The binder covered a largely hydrophobic surface of the lasso peptide biosynthesis B2 protein from a Bacteroidota bacterium, where several strands meet neighbouring helices and loops. All structures and binding effects described here were predicted by computer, not measured.

Target sequence: MSSRNPVGRFFSLSAKEKKLFAEMALLVLWADVLTLFPLRYYKRCIEHVSSRKTENEEEFIRLVKKTLSRIRKYWFKEISCLAFSVATKKLLIRHGIPCILCIGLKKDNNRLSAHAWTYYKDIILTGYIPSESYTLIATL

The starting binder was a nanobody: EVQLQASGGGLVQAGGSLRLSCAASRSGLSNWVFGWYRQAPGKQRELVASIWDETPGLYPDSVKGRFAISRDNAENTVYLQMNSLKPEDTAVYYCNTIGFGGREFWGQGTQVTVSS

A model of the two together, with the target as the first chain:
Amino acid sequence: MSSRNPVGRFFSLSAKEKKLFAEMALLVLWADVLTLFPLRYYKRCIEHVSSRKTENEEEFIRLVKKTLSRIRKYWFKEISCLAFSVATKKLLIRHGIPCILCIGLKKDNNRLSAHAWTYYKDIILTGYIPSESYTLIATL
Amino acid sequence: EVQLQASGGGLVQAGGSLRLSCAASRSGLSNWVFGWYRQAPGKQRELVASIWDETPGLYPDSVKGRFAISRDNAENTVYLQMNSLKPEDTAVYYCNTIGFGGREFWGQGTQVTVSS
């Protein structure tokens, strides 16, 4: 059951939390549109890690995880796993943090589906369910 | 609905080459994963090549360096170039496409037979 007062919950967030939520929200909108197009049109936008430095990466990653959860809970529509993972990768590289976007195949009850996830070092940020079996197809 | 038509199979001597084609009935599938699979008699179907947009995936060791997948988005066609063919490559080859969200479509198989 989603919160009854999402506007009030947003305004109770710290300034840092609000700023990151707003940045991620814009990136989700951007990715939702761009991932309708072939990868070659937006690949360069997600390849290069910014020279920006983040002083405490572990704390930042914790904040990112909370922000991703908030976006997923309160977003006005379903976000495709590809768009969400592309947006997450873009968020991290904008903050100078390298990460990897994966494309794989998932098998569920003899059905295959394409799936996307993004991870930072050994931490999966989006899209991956550990109890499921995936075949890796591509990384960026 | 997506229909896939695989073609290009046939009989070839060991060391020869074949090029398989998989034509998709519609455009706009650039974010879908296309794959080539093969199934020999009495064996399980195995993935031999995959491609997302224009980026090929990893090849299994049994075909690496000999098979190459490519894609022509203008013609909605995916190709499998098979070189240095061996008798153990004899199988029915299938193409498929798999989208995000659990949709998958398969083409009919095309027989590849490699004589010694």

Residues are numbered sequentially along each chain, not by an antibody scheme. Every mutation was in the nanobody, and each trial was built on and compared with the baseline, the best design up to that point.

Trial 1 put valine in place of Ile98, a CDR3 residue resting against the target's Leu105, Leu112, Ser113 and Ala114. Predicted affinity increased, and Val98 entered the baseline. Valine kept the same partners, so the contacts did not explain the gain; a shorter branched side chain may simply have fitted more comfortably.

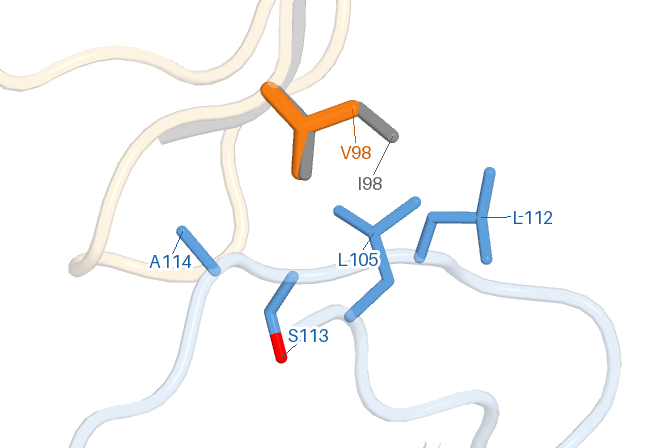
Valine (orange) in place of Ile98 (gray), with target residues Leu105, Leu112, Ser113 and Ala114 in blue. These views use one predicted model apiece and draw its polar contacts as dashes; the description keeps to bonds found in a majority of the models.

Trial 2 tested leucine in place of Phe100, whose ring lay among target Cys81, Leu82, Ile103, Ala114, His115 and Ala116. Predicted binding was essentially unchanged, and phenylalanine stayed. Leucine lost Cys81 and Ala116. The binder's Gly101 gained a backbone hydrogen bond to Ala114, while its Asn31 and Asp53 lost polar contacts. The pocket apparently did not require an aromatic ring.

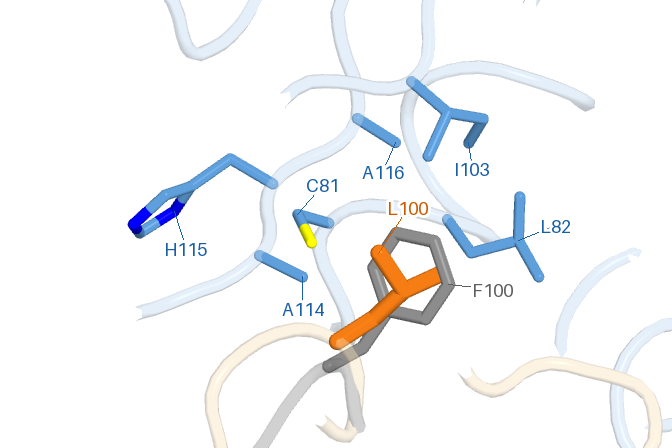
Leucine in place of Phe100, with target Cys81, Leu82, Ile103 and Ala114 to Ala116.

In trial 3, leucine went in place of Gly102, whose backbone hydrogen-bonded to target Arg111. The modelled interaction got weaker. That bond disappeared and leucine only grazed target Leu112 and Ser113, so its bulk may have disturbed the loop for little return.

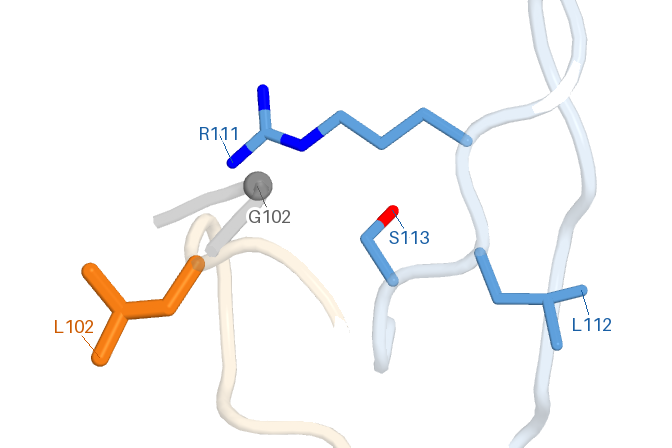
Leucine in place of Gly102, near target Arg111, Leu112 and Ser113.

Trial 4 combined glutamate in place of Gly57, a CDR2 residue just brushing target Ile137, with arginine in place of Val98, which sat against Leu105 and Leu112 to Ala114. The variant was predicted to bind far worse. It could not be placed reliably on the target, so no new contacts could be read. Forcing a long, charged side chain into valine's hydrophobic site was a plausible cause, though the glutamate could also have contributed.

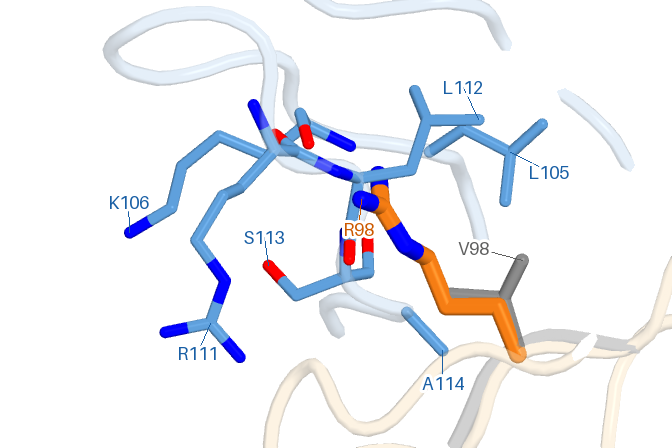
Arginine in place of Val98, laid onto the earlier design's pose, near target Leu105, Leu112 and Ala114.

Trial 5 paired leucine in place of Gly57, beside target Ile137, with arginine in place of Gly99, which made a backbone-to-backbone hydrogen bond with target Ala114. Predicted affinity decreased sharply. Leu57 reached Ile137 and Ala138, but Arg99 lost the hydrogen bond, and the binder's Val33 and Val98 came away from Ile137 and Leu105, respectively. Either new side chain may have hindered a close approach.

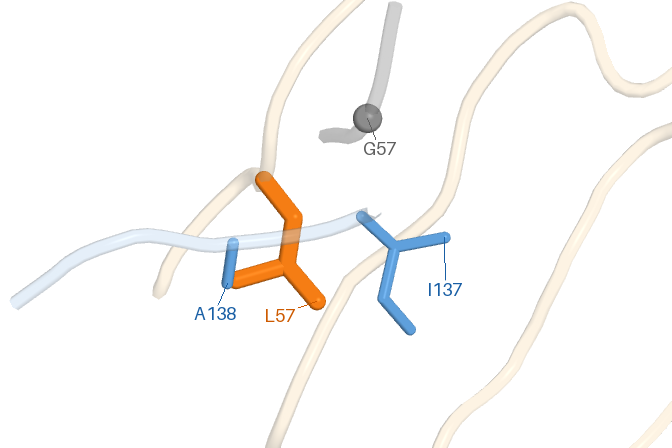
Leucine in place of Gly57, with target Ile137 and Ala138.

Trial 6 placed aspartate in place of Asn31, a CDR1 residue that hydrogen-bonded to the backbone of target Thr35 and Phe37 and touched Leu82. Predicted binding stayed about level, and asparagine was retained. Aspartate made only glancing contact with Thr35 and Leu82, and the binder's Asp53 lost its bond to the Arg40 backbone. These bonds seemed to contribute little overall.

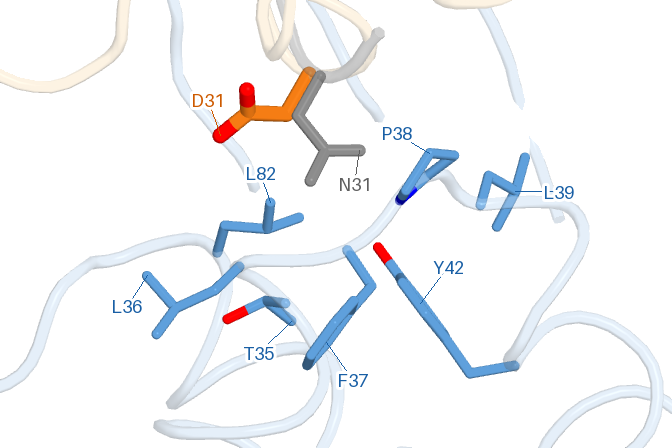
Aspartate in place of Asn31, near target Thr35, Phe37 and Leu82.

Trial 7 introduced asparagine in place of Asp53 and glycine in place of Arg103. The aspartate had touched target Leu39 and made both a salt bridge with Arg40 and a hydrogen bond to its backbone, whereas the arginine had no lasting target contact. Predicted binding was improved, and both mutations were carried forward. Asn53 gave up Arg40 and hydrogen-bonded to the Leu39 backbone, while Gly103 stayed clear of the target. A neutral amide may have been easier to bury beside Leu39, or glycine may have relaxed CDR3; the trial could not separate these.

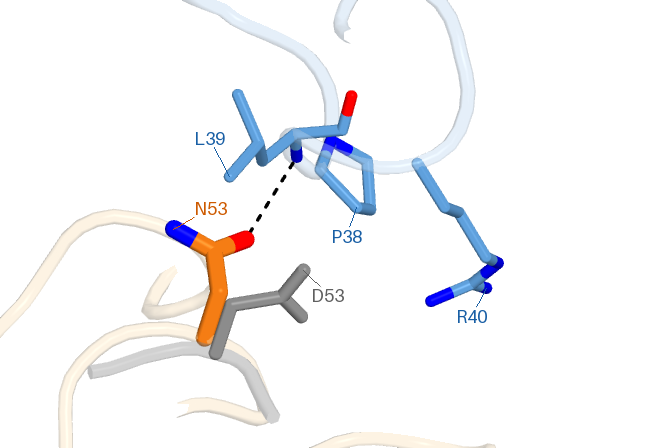
Asparagine in place of Asp53, with target Pro38, Leu39 and Arg40.

For trial 8, methionine stood in place of Val33, which contacted target Leu105 and Ile137. Predicted affinity hardly moved, so valine remained. Methionine kept those partners and added Gly104 and Ala114, suggesting that there was room for a longer nonpolar side chain but little reward.

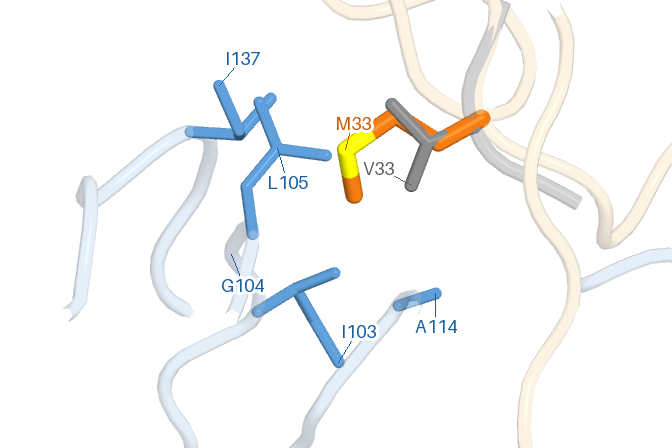
Methionine in place of Val33, with target Gly104, Leu105, Ala114 and Ile137.

Trial 9 used phenylalanine in place of Gly57, at the fringe of target Ile137. This design was predicted to bind worse. The pose shifted, with the ring lying against target Leu105. New contacts formed with target Tyr42, Lys107 and Asn110, but the binder's Val33, Asn53 and Val98 lost their packing with Ile137, Leu39 and Ser113, respectively. The original pose probably had little room for a large residue here.

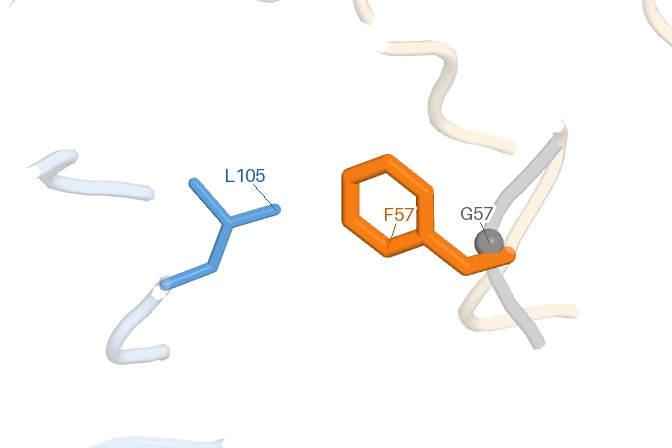
Phenylalanine in place of Gly57 beside target Leu105, with the old binder laid onto the new pose.

Trial 10 put arginine in place of Val33, next to target Leu105 and Ile137. The modelled interaction got much weaker, although arginine still touched both. Since the long methionine had been tolerated, the likely problem was burying a charge among hydrophobic residues.

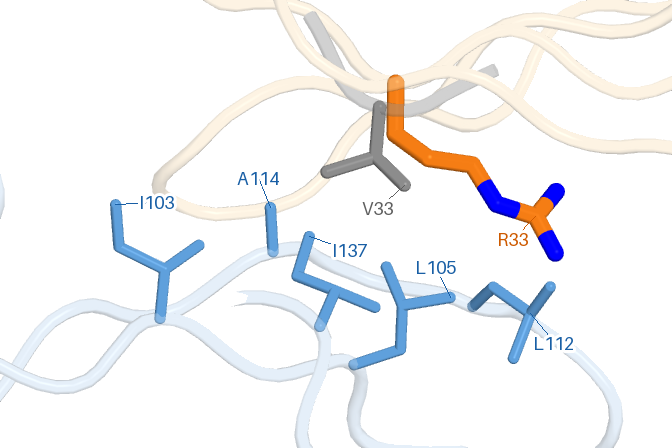
Arginine in place of Val33, with target Leu105 and Ile137.

Trial 11 carried aspartate in place of Pro56, which skimmed target Ile137, and lysine in place of Phe100, which occupied the pocket around target Leu82, Ile103 and Ala114. Predicted binding was greatly reduced, and no trustworthy pose emerged. A charged lysine probably suited that pocket poorly, though losing proline could also have altered CDR2.

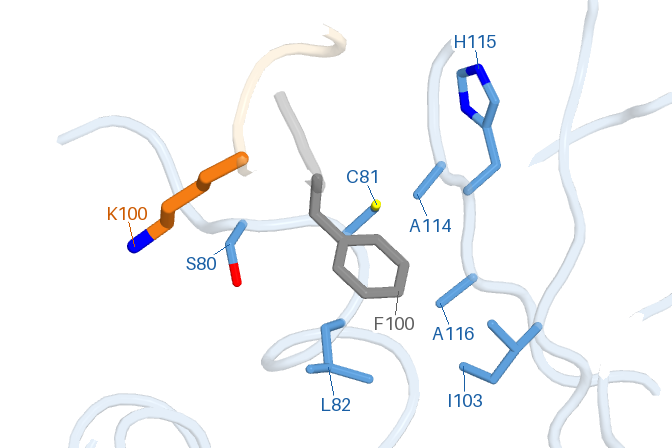
Lysine in place of Phe100, laid onto the earlier design's pose, near target Leu82, Ile103 and Ala114.

Trial 12 restored two starting residues: aspartate in place of Asn53, which was bonded to the target's Leu39 backbone, and isoleucine in place of Val98, beside Leu105 and Leu112 to Ala114. Predicted affinity decreased steeply. Asp53 regained the salt bridge and hydrogen bond with Arg40, and Ile98 kept valine's partners, so the contacts offered no explanation. The direction agreed with trials 1 and 7.

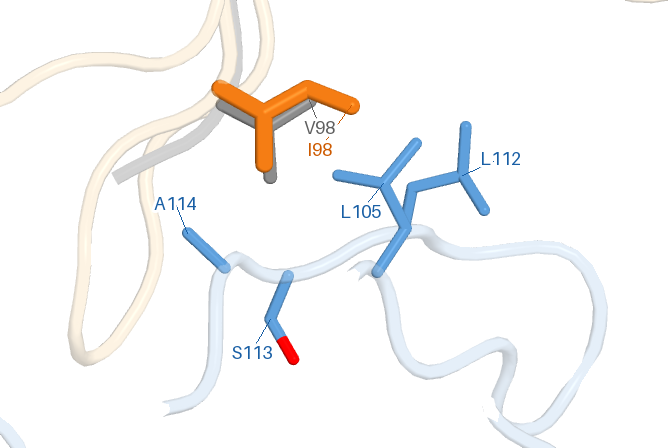
Isoleucine in place of Val98, with target Leu105, Leu112, Ser113 and Ala114.

Trial 13 joined leucine in place of Ser50, by then only lightly touching target Ile137, with methionine in place of Phe100, in the pocket lined by Leu82, Ile103 and Ala114 to Ala116. The modelled interaction got stronger, and the pair became part of the baseline. Leu50 lay against Leu105 and Ile137, while Met100 contacted Cys81, Ile103, Ala114 and His115. The binder's Glu54 and Thr55 gained contacts with Arg40 and Ala138, respectively, although its Val33 lost Leu105 and its Trp52 lost Leu39. Better coverage of the hydrophobic strands and a more adaptable pocket residue were both plausible reasons, but neither mutation was tested alone.

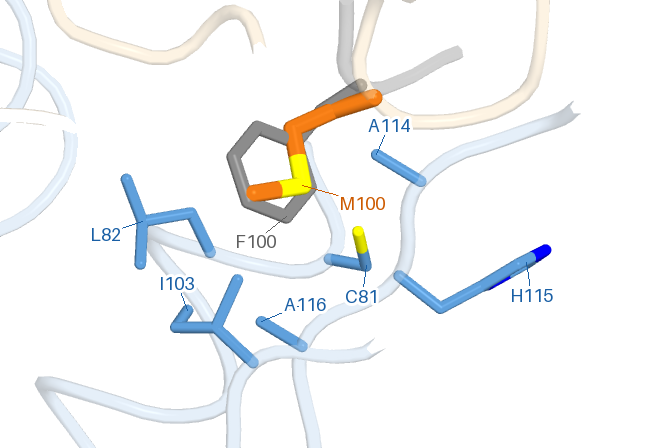
Methionine in place of Phe100, with target Cys81, Ile103, Ala114 and His115.

Trial 14 had histidine in place of Leu50, which spanned target Leu105 and Ile137, and isoleucine in place of Glu54, which was salt-bridged and hydrogen-bonded to target Arg40. Predicted binding was reduced. His50 kept only Ile137, Ile54 made no persistent contact, and the binder's Asn53 lost its bond to Leu39. The more polar histidine may have covered the patch less well, though the changes around Arg40 could also have mattered.

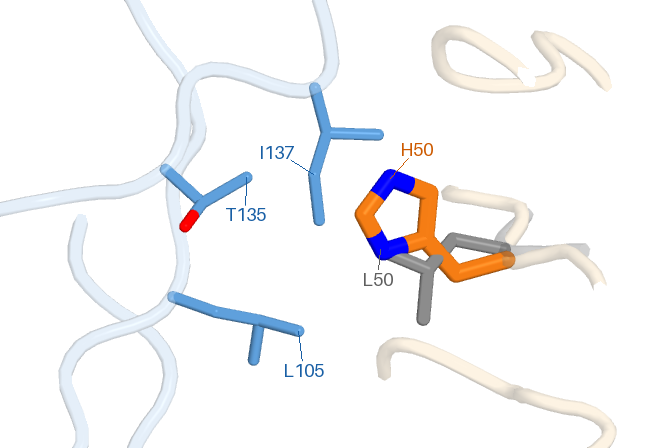
Histidine in place of Leu50, near target Leu105, Thr135 and Ile137.

Trial 15 tried isoleucine in place of Val98, against target Leu105, Leu112 and Ser113, with glutamate in place of Met100, against Cys81, Ile103, Ala114 and His115. Predicted affinity decreased. Ile98 kept the same neighbours, but Glu100 contacted Ser80 and Cys81 and hydrogen-bonded to the backbone of Cys81 and Leu82. The binder's Gly101 also lost its bond to Ala114. Those new polar contacts may not have repaid the lost hydrophobic packing, and isoleucine had already been disfavored in trial 1.

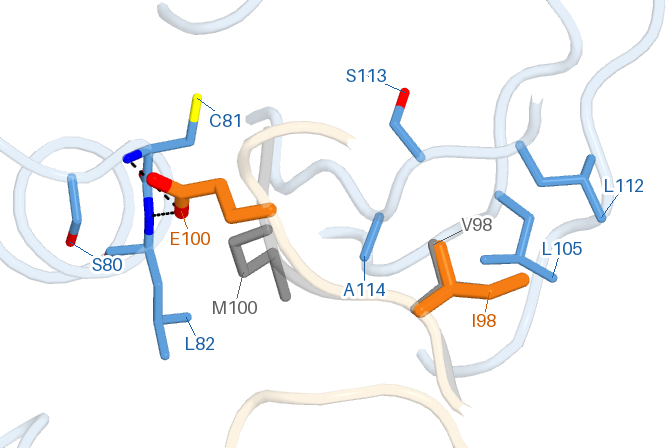
Glutamate in place of Met100 and isoleucine in place of Val98, with target Cys81, Leu82, Leu105 and Leu112.

Trial 16 brought glutamine in place of Glu54, the partner of target Arg40, and serine in place of Gly102, which now just grazed target Ser113. The variant was predicted to bind about equally well and was not adopted. Neither new residue held a steady contact, while the binder's Asn31 gained bonds to Phe37 and Tyr42 and its Trp52 regained Leu39. The salt bridge thus appeared dispensable, or at least replaceable.

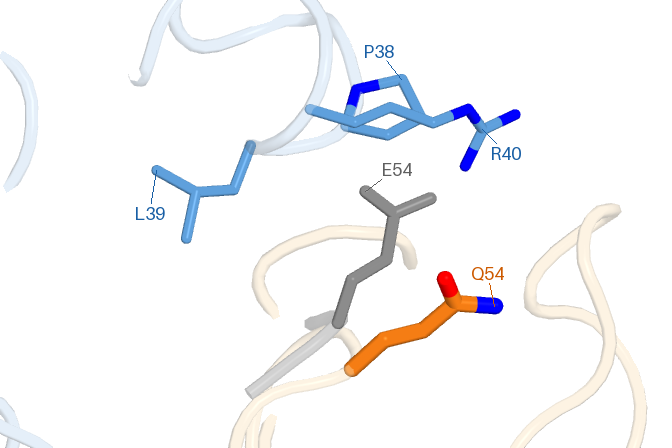
Glutamine in place of Glu54, near target Pro38, Leu39 and Arg40.

Trial 17 set methionine in place of Leu58, at the edge of target Thr135 to Ile137, and leucine in place of Met100, in the pocket by Cys81 and Ile103. Predicted binding was about the same, leaving the baseline as it stood. Met58 settled against Thr135, and Leu100 touched Leu82, Ala114 and His115. The binder's Val98 picked up Ala114 as its Gly99 lost the backbone bond there. As in trial 2, leucine seemed an adequate occupant of the pocket.

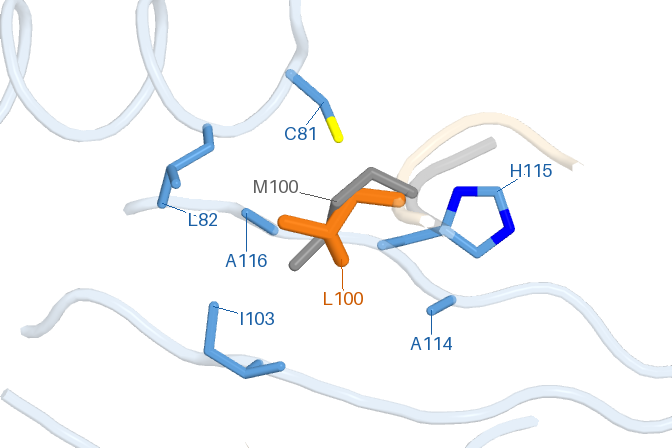
Leucine in place of Met100, with target Leu82, Ala114 and His115.

The best design overall came from trial 13 and carried Leu50, Asn53, Val98, Met100 and Gly103. It had a confidently modelled interface and was predicted to bind far better than the starting nanobody.

Final sequence: EVQLQASGGGLVQAGGSLRLSCAASRSGLSNWVFGWYRQAPGKQRELVALIWNETPGLYPDSVKGRFAISRDNAENTVYLQMNSLKPEDTAVYYCNTVGMGGGEFWGQGTQVTVSS

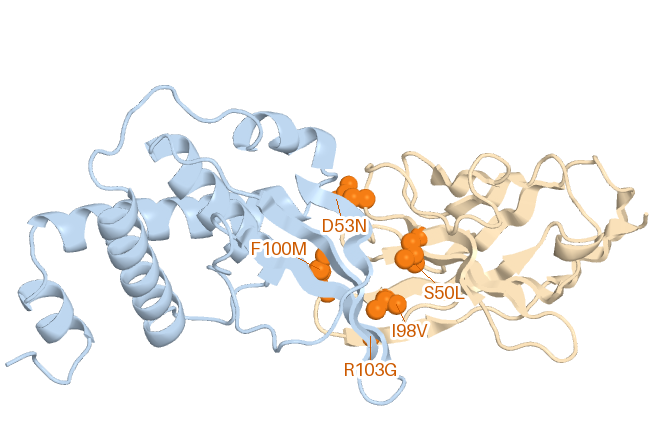
The whole final complex, with the target pale blue, the binder pale orange and side chains that differ from the start as orange spheres.

For this target, the predictions favored nonpolar side chains at the centre of the interface. That meant valine at binder position 98 against target Leu105 and Leu112, valine or methionine at 33 and leucine at 50 over Leu105 and Ile137, and methionine, leucine or phenylalanine at 100 near Ile103 and Ala114. The binder's Trp52, never varied, covered Leu82, Ile103 and Leu140. Its Gly99 and Gly101 paired with the Ala114 backbone, and its Glu104 bonded to that of Leu112.

At the rim, designs with neutral asparagine at binder position 53 were favored, and salt bridges to target Arg40 seemed optional. The predictions argued against bulky residues at binder positions 57 and 102 and against charge at 33. They also disfavored charge at 98, 99 and 100, although that evidence came only from paired mutations.